# A nanobody against the transcriptional regulator BolA

How can a nanobody grip a surface where charged lysines and polar amides lie beside nonpolar side chains? Burying a polar group costs it its water, so a binder must offer something in return. This is the problem posed by a helix-and-loop patch on BolA, a DNA-binding transcriptional regulator from Rhodospirillales. All structures and binding effects here are computed, not measured, and may be mistaken.

Target: MQVRKSLEKKLKNAFQPTWFQVLNESNMHNVPPNSESHFKVIVVSAAFNKKSRIERHQMINAILKEELEGSIHALSIQAHTIEEWSQRSGKIIGSPNCVGK

Starting nanobody: QVQLVESGGGLVQPGGSLRLSCAASGSDFSTTNKGWYRQAPGKQRELVAHIGVFGVAIYADSVKGRFTISRDNAKNTVYLQMNSLKPEDTAVYYCNESTNFDPETRTPGDDEYISWGQGTQVTVSS

Structure prediction before any mutation:
């Protein structure tokens, strides 16, 4: 069974993200080949509006509780609002004059 | 055992408004997605609105701007505010809850938890 697929399904269901990515980073650690023990998740969702970084991590940890108690040893989380994600790409969707257009 | 009970349906003129409520009991309400679906006679049940556990809403194109879904976790209730009603909105409206929803296909998943209410009739007639 693919742990990555389980994470993708749960994140999609819970957060209805506009964009997300689940990266298996296990090969960056001293683990057997094809391991699924270390992941990075990037989630862009309106669910994070007005939520602190700690709250966002708690939301994601709660959704992925079964995997974190089982096969996953480490989880790196990036949780962004839609607005934050636009700015992180080095492009604000617009100045105030452009956002309304 | 989960029970979902819809209320608030009725007969209304075109352009009117109704507010549907769906009370849940026996549910772990805050950890499930909620939705409103409708079925007109002779048609398949279709999504109207969906709201995830963290409050992100998705709407059918035909109701965007007119309908608003919301949830009140403290009251174990999900709502559908329906404004600017049209005869085409006439249907039985069902609430549901699920642990699985695909926003691309706009359907609840079949391989996990889904529960449905009994439905409430909405009739929009001049």
């Amino acid at each position: 069974m693919q742990v990555r697929k389980s994470l993708e399904k749960k994140l999609k269901n819970a957060f209805q993200p506009t964009w997300f990515q689940v990266l298996n980073e296990s090969n960056m650690h001293n683990v057997p080949p094809n391991s699924e023990s270390h992941f990075k998740v990037i989630v862009v969702s309106a669910a994070f509006n007005k939520k602190s970084r700690i709250e966002r991590h708690q939301m994601i940890n709660a959704i992925l509780k079964e995997e974190l108690e089982g096969s996953i040893h480490a989880l790196s989380i990036q949780a962004h609002t839609i607005e934050e994600w636009s700015q992180r790409s080095g492009k604000i969707i617009g100045s105030p004059n452009c956002v309304g257009k | 055992q989960v029970q979902l009970v819809e209320s608030g349906g009725g007969l209304v003129q075109p352009g009117g408004s109704l507010r549907l409520s769906c009370a849940a009991s026996g549910s772990d309400f805050s950890t499930t997605n909620k939705g409103w679906y409708r079925q007109a006679p002779g048609k398949q049940r279709e999504l109207v609105a969906h709201i995830g556990v963290f409050g992100v809403a998705i709407y059918a194109d035909s109701v965007k701007g007119r309908f608003t879904i919301s949830r009140d976790n403290a009251k174990n209730t999900v709502y559908l505010q329906m404004n600017s009603l049209k005869p085409e909105d006439t249907a039985v409206y069902y609430c549901n809850e699920s642990t699985n929803f695909d926003p691309e296909t706009r359907t609840p998943g079949d391989d996990e938890y889904i529960s449905w209410g009994q439905g409430t009739q909405v009739t929009v007639s001049s």

Numbering is sequential along each chain and follows no antibody scheme. Every substitution is in the nanobody, and each mutant is built from and compared with the incumbent, the best design so far.

## The CDR2 and CDR3 loops

What does tyrosine in place of Phe54 do in CDR2? The starting design has no reliable pose, so the phenylalanine has no known partners. Computed binding goes down. The mutant is equally unsettled, leaving no contacts to explain why.

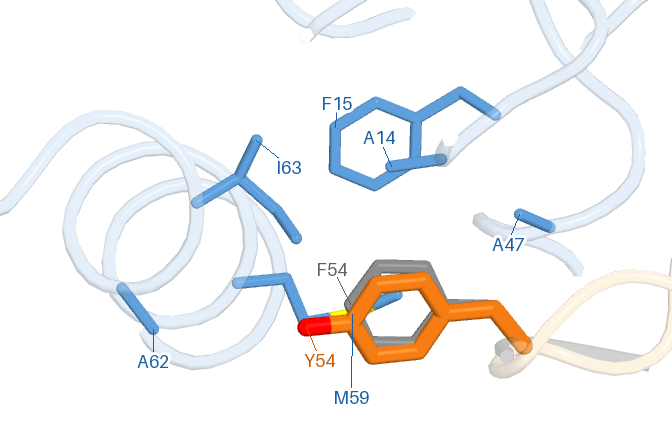
Tyrosine in place of Phe54 near target Ala14, Phe15, Met59 and Ile63, with the old side chain gray, the new one orange and target residues blue. Dashes in these pictures mark polar contacts in a single prediction; some don't hold up in repeat predictions, and the text doesn't count them.

What about leucine in place of Phe54, with tryptophan for Phe101 and serine for Asp111 in CDR3? Again the old contacts are unknown. The calculation disfavors the trio. No dependable pose emerges, and the cause cannot be assigned.

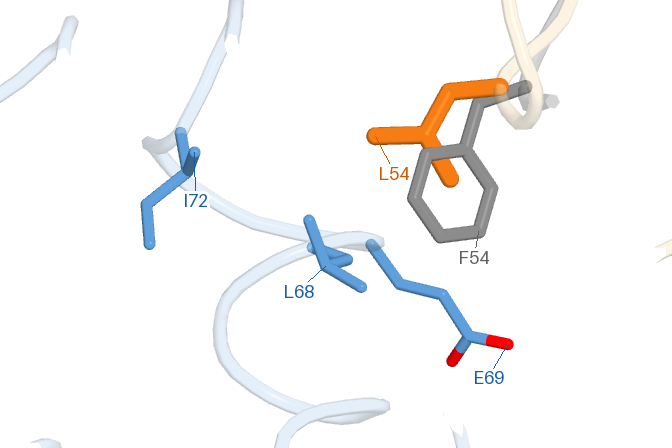
Leucine in place of Phe54, with the old binder laid onto the new pose, and target Leu68, Glu69 and Ile72.

How does tyrosine in place of Asn100, a CDR3 residue with no established partner, fare? It comes out far ahead in the prediction and becomes the incumbent. The nanobody now has a defined pose, with Tyr100 against the target's Lys9 and Asn13. A broad ring can probably cover the lysine's hydrocarbon stem as a short amide cannot.

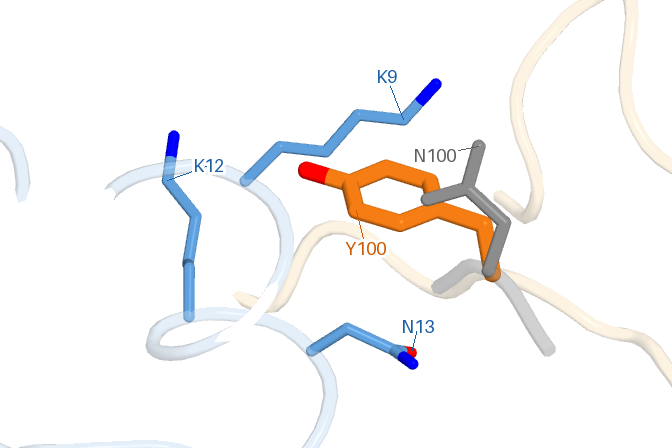
Tyrosine in place of Asn100, with target Lys9, Lys12 and Asn13.

What follows from tyrosine in place of Phe101, whose backbone hydrogen-bonds to BolA's Asn13? Computed binding falls sharply, and the pose becomes uncertain. A backbone bond does not explain this, though the added hydroxyl may be poorly accommodated.

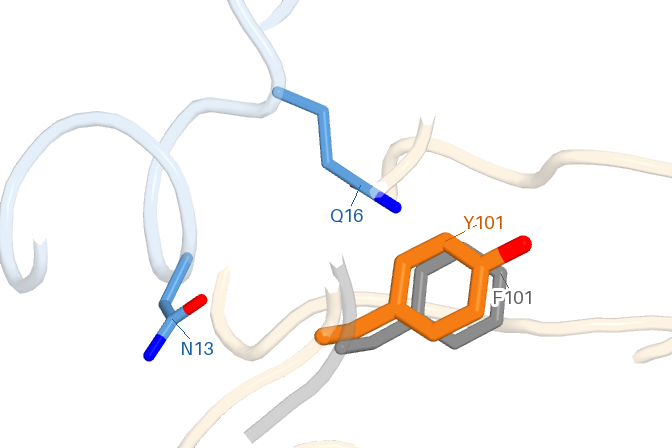
Tyrosine in place of Phe101, with target Asn13 and Gln16.

## The nonpolar patch and the lysines

In the incumbent, Phe54 rests on the target's Ala14, Phe15, Met59 and Ile63. What happens with histidine in its place? The substitution is predicted to impair binding severely. No clear pose survives, plausibly because this greasy patch cannot satisfy a polar ring's nitrogens.

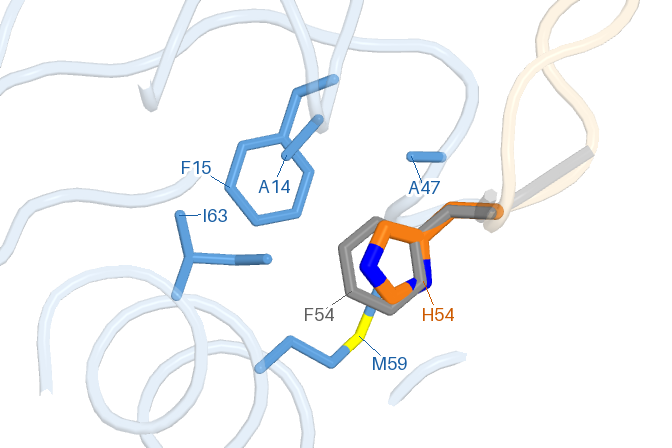
Histidine in place of Phe54, with target Ala14, Phe15, Met59 and Ile63.

What is the effect of leucine in place of Pro103, which lies against BolA's Lys12 and Gln16? The mutant comes out far behind in the prediction, without a settled pose. Leucine is also nonpolar, so its longer reach or different backbone preferences may be responsible.

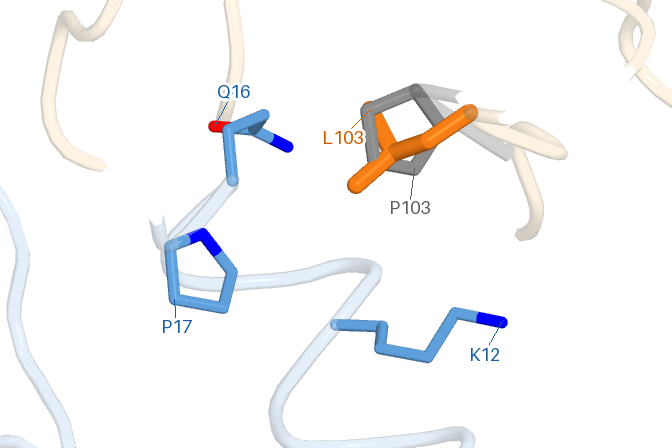
Leucine in place of Pro103, with target Lys12, Gln16 and Pro17.

Glu112 in CDR3 forms a salt bridge with the target's Lys9. How does tryptophan do in its place? Computed binding drops steeply, and the pose is lost. The likely costs are the missing negative charge and the bulk of the indole.

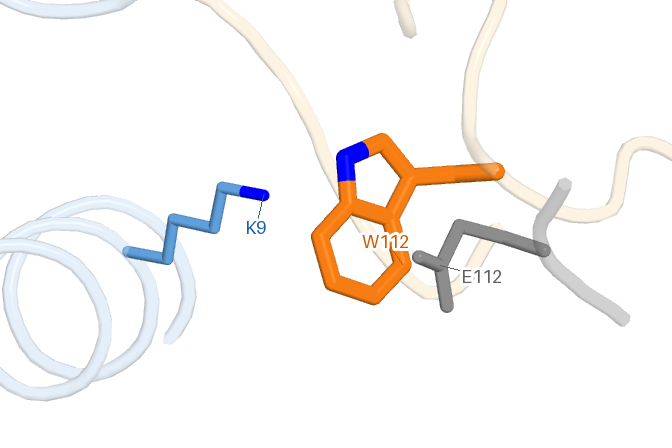
Tryptophan in place of Glu112, with target Lys9.

What if tyrosine stands in place of Phe54, serine of Val56 and asparagine of Tyr100? Phe54 covers the nonpolar patch, Val56 meets BolA's Gln16, Ala46 and Ala47, and Tyr100 lies on its Lys9 and Asn13. The calculation strongly disfavors this mutant, which has no reliable pose. Restoring Asn100 could suffice to explain that, so the CDR2 substitutions cannot be judged separately.

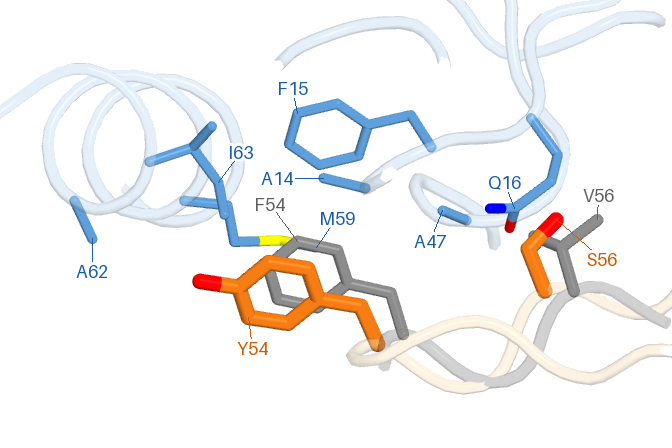
Tyrosine in place of Phe54 and serine in place of Val56, with target Ala14, Phe15, Gln16, Ala47, Met59 and Ile63.

## Around the target's Lys9 and Asn13

Tyr100 and Glu112 both engage BolA's Lys9, by packing and by charge respectively. What comes of tryptophan in place of the first and glutamine in place of the second? Computed binding goes far down. Trp100 still touches the target's Lys9 and Asn13 and also reaches Lys10, but Gln112 holds no lasting contact. The lost salt bridge is a plausible cause, although the larger ring may contribute.

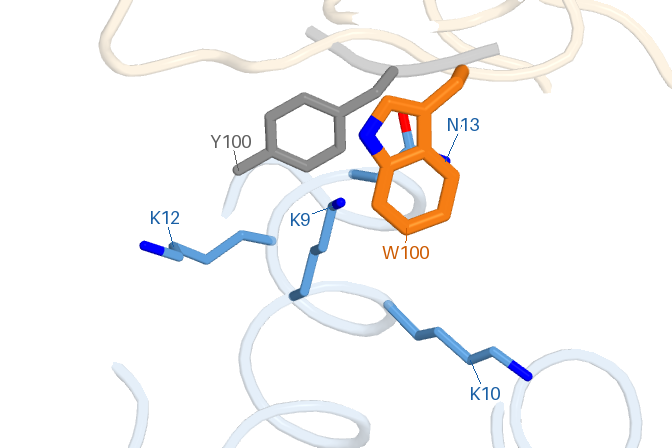
Tryptophan in place of Tyr100, with target Lys9, Lys10, Lys12 and Asn13.

How do serine in place of Tyr100 and leucine in place of Pro103 combine? The originals span the target's Lys9, Asn13, Lys12 and Gln16. The pair is predicted to impair binding greatly and leaves the pose undefined. Leu103 alone already does this, so serine's share is unknown.

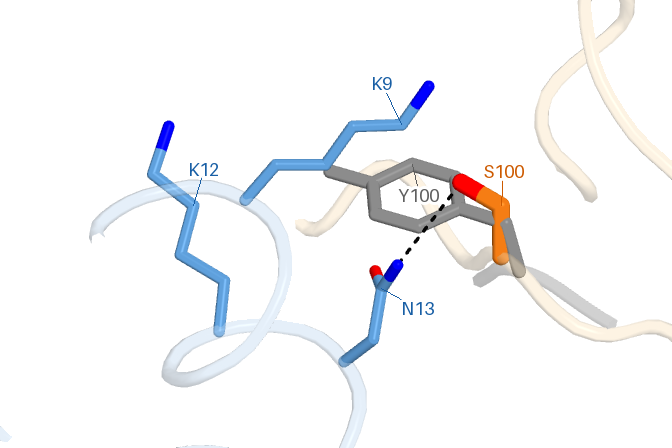
Serine in place of Tyr100, with target Lys9, Lys12 and Asn13.

What about phenylalanine in place of Tyr100, the ring on BolA's Lys9 and Asn13, with glutamate in place of Asp102, which grazes its Lys12? In the prediction, the mutant falls far behind and finds no firm pose. Aromaticity and charge are both conserved, suggesting that the hydroxyl, the acid's length or both matter.

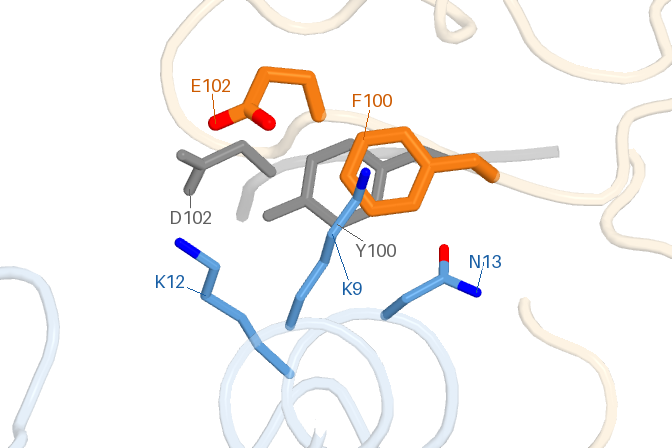
Phenylalanine in place of Tyr100 and glutamate in place of Asp102, with target Lys9, Lys12 and Asn13.

What results from threonine in place of Asp28, a CDR1 residue with no steady partner, and asparagine in place of Tyr100? The calculation heavily disfavors the pair, and the pose again dissolves. Removing the ring from the target's Lys9 and Asn13 is the likelier cause.

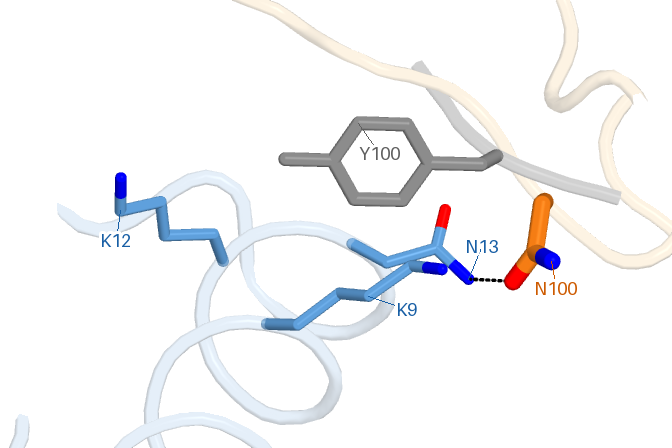
Asparagine in place of Tyr100, with target Lys9, Lys12 and Asn13.

## Around the target's Lys12 and Gln16

Val53 packs against BolA's Ala14, and Phe101 bonds through its backbone to Asn13. What do leucine in place of Val53 and tryptophan in place of Phe101 bring? Computed binding goes up, making this the incumbent. Leu53 brushes the target's Ala14, Gln16 and Ile63, while Trp101 keeps the backbone bond. Extra nonpolar surface may help, but neither substitution is isolated. Since tryptophan fits here, size alone probably does not explain Tyr101's result.

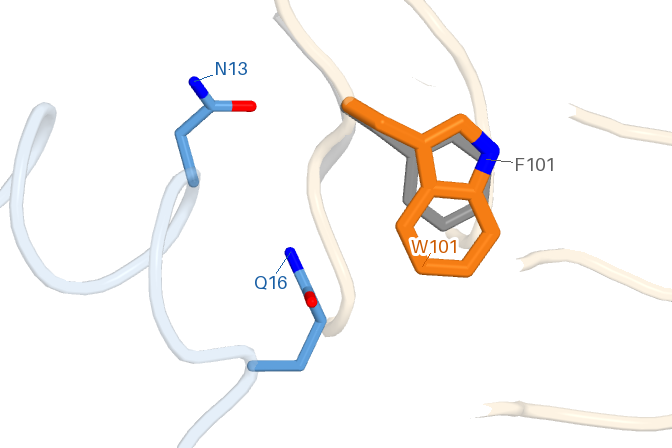
Tryptophan in place of Phe101, with target Asn13 and Gln16.

What does arginine do in place of Gly52, which only just reaches BolA's Gln16? It is predicted to impair binding badly, and no trustworthy pose remains. A long, charged side chain probably crowds a spot that previously held none.

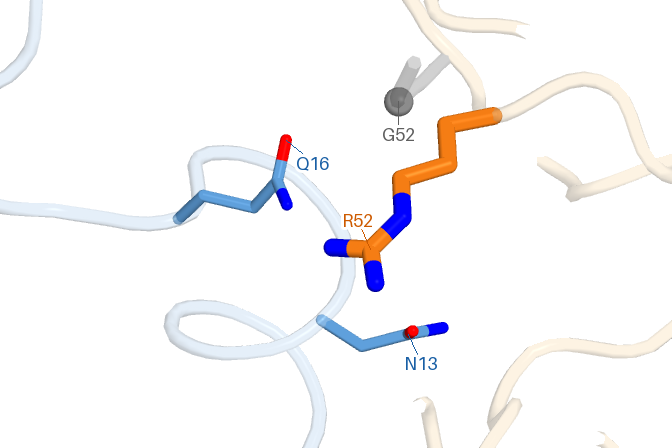
Arginine in place of Gly52, with target Asn13 and Gln16.

How do isoleucine in place of Leu53, valine in place of Pro103 and aspartate in place of Glu104 fare together? Leu53 lightly touches the target's Ala14, Gln16 and Ile63, Pro103 packs on Lys12 and Gln16, and Glu104 pairs with Lys12. The calculation favors this mutant, which takes over as incumbent. Ile53 skims Ala14 and Ile63, Val103 keeps proline's partners, and Asp104 adds packing to the salt bridge. The nanobody's His50 also comes to rest on the target's Gln16. Shorter or compact side chains may let the loops sit closer, though the credit cannot be divided.

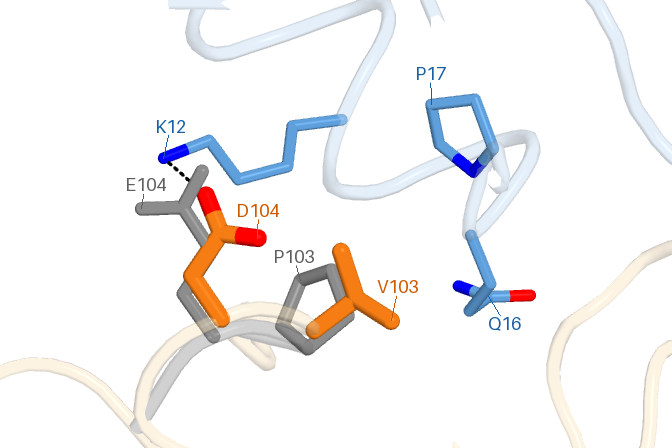
Valine in place of Pro103 and aspartate in place of Glu104, with target Lys12, Gln16 and Pro17.

What happens with arginine in place of Asn33 in CDR1, lysine in place of Thr99 and isoleucine in place of Val103? Asn33 and the Thr99 backbone hydrogen-bond to BolA's Asn13, while Val103 meets its Lys12 and Gln16. Computed binding plunges, with no stable pose. Added bulk and positive charge near the target's lysines could both contribute.

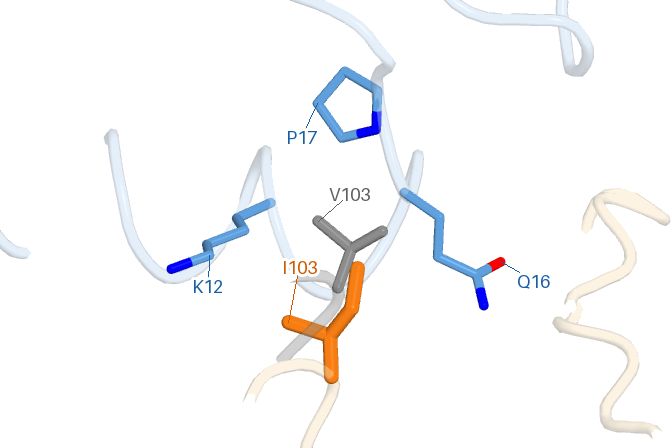
Isoleucine in place of Val103, with target Lys12, Gln16 and Pro17.

What about glutamate in place of Gly109, a CDR3 residue without lasting target contact? Computed binding stays about level, and the incumbent stands. Glu109 finds no partner either, and Asp104 loses its packing on BolA's Lys12. An acid apparently offers little when it pairs with nothing.

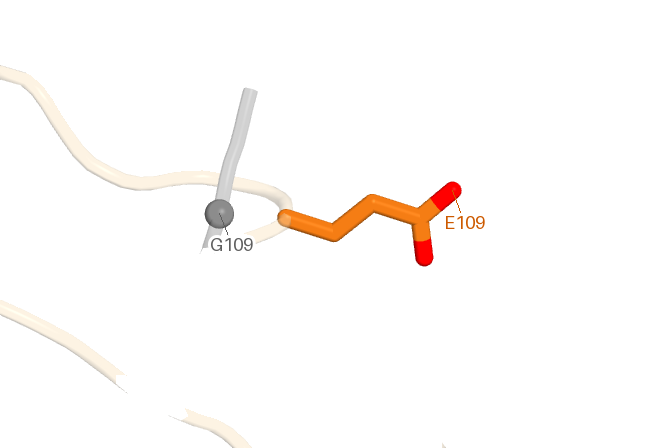
Glutamate in place of Gly109, with no target residue close enough to draw.

What follows from proline in place of Val103, asparagine in place of Asp104 and threonine in place of Ile114? Val103 touches the target's Lys12 and Gln16, Asp104 packs and pairs with Lys12, and Ile114 has no steady partner. The mutant comes out far behind in the prediction and lacks a definite pose. Proline served in earlier incumbents, so the neutralized acid is the leading suspect, though untested alone.

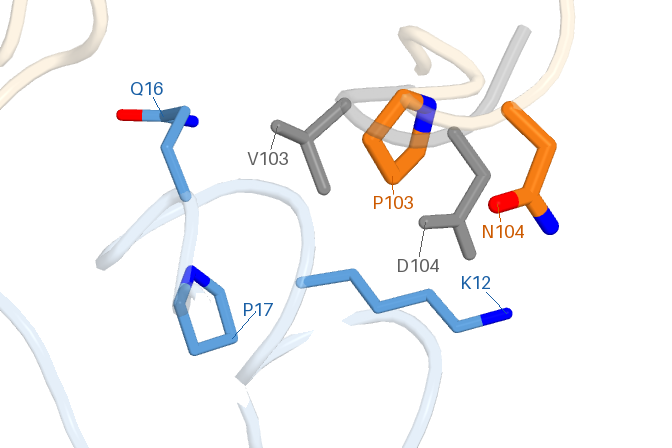
Proline in place of Val103 and asparagine in place of Asp104, with target Lys12, Gln16 and Pro17.

## What this surface asks of a binder

The best design carries Ile53, Tyr100, Trp101, Val103 and Asp104. It has a confidently modelled interface and is predicted to bind far better than the start.

Final nanobody: QVQLVESGGGLVQPGGSLRLSCAASGSDFSTTNKGWYRQAPGKQRELVAHIGIFGVAIYADSVKGRFTISRDNAKNTVYLQMNSLKPEDTAVYYCNESTYWDVDTRTPGDDEYISWGQGTQVTVSS

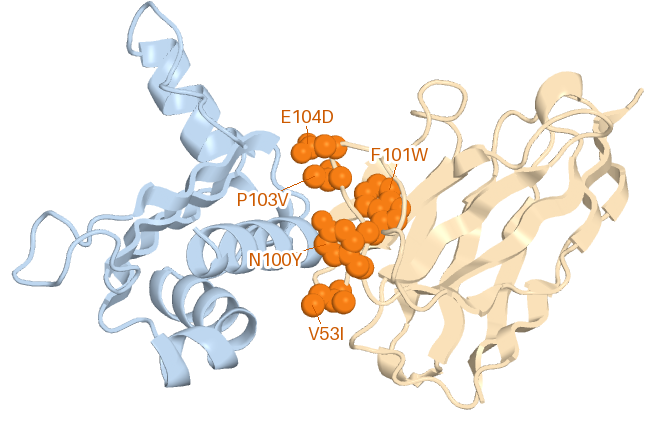
The final complex, with the target pale blue, the binder pale orange and side chains that differ from the start as orange spheres.

The predictions favor tyrosine at nanobody position 100, against BolA's Lys9 and Asn13, the only substitution that raises computed binding alone. Asn33 and the backbones of Thr99 and Trp101 supply hydrogen bonds to that same Asn13. The target's Lys12 takes salt bridges from the short acids Asp102 and Asp104, with a compact, nonpolar Val103 between them. His50, Val56, Trp101 and Val103 surround the target's Gln16, while Phe54 covers the Ala14, Phe15, Met59 and Ile63 patch.

The calculations also favor keeping glycine at 52 and an acid at 112. They argue against polar rings at 54, tyrosine at 101 and leucine at 103. With less certainty, because the evidence comes from combined substitutions, they also discourage neutralizing the acid at 104 or bringing long, positive side chains toward the target's lysines.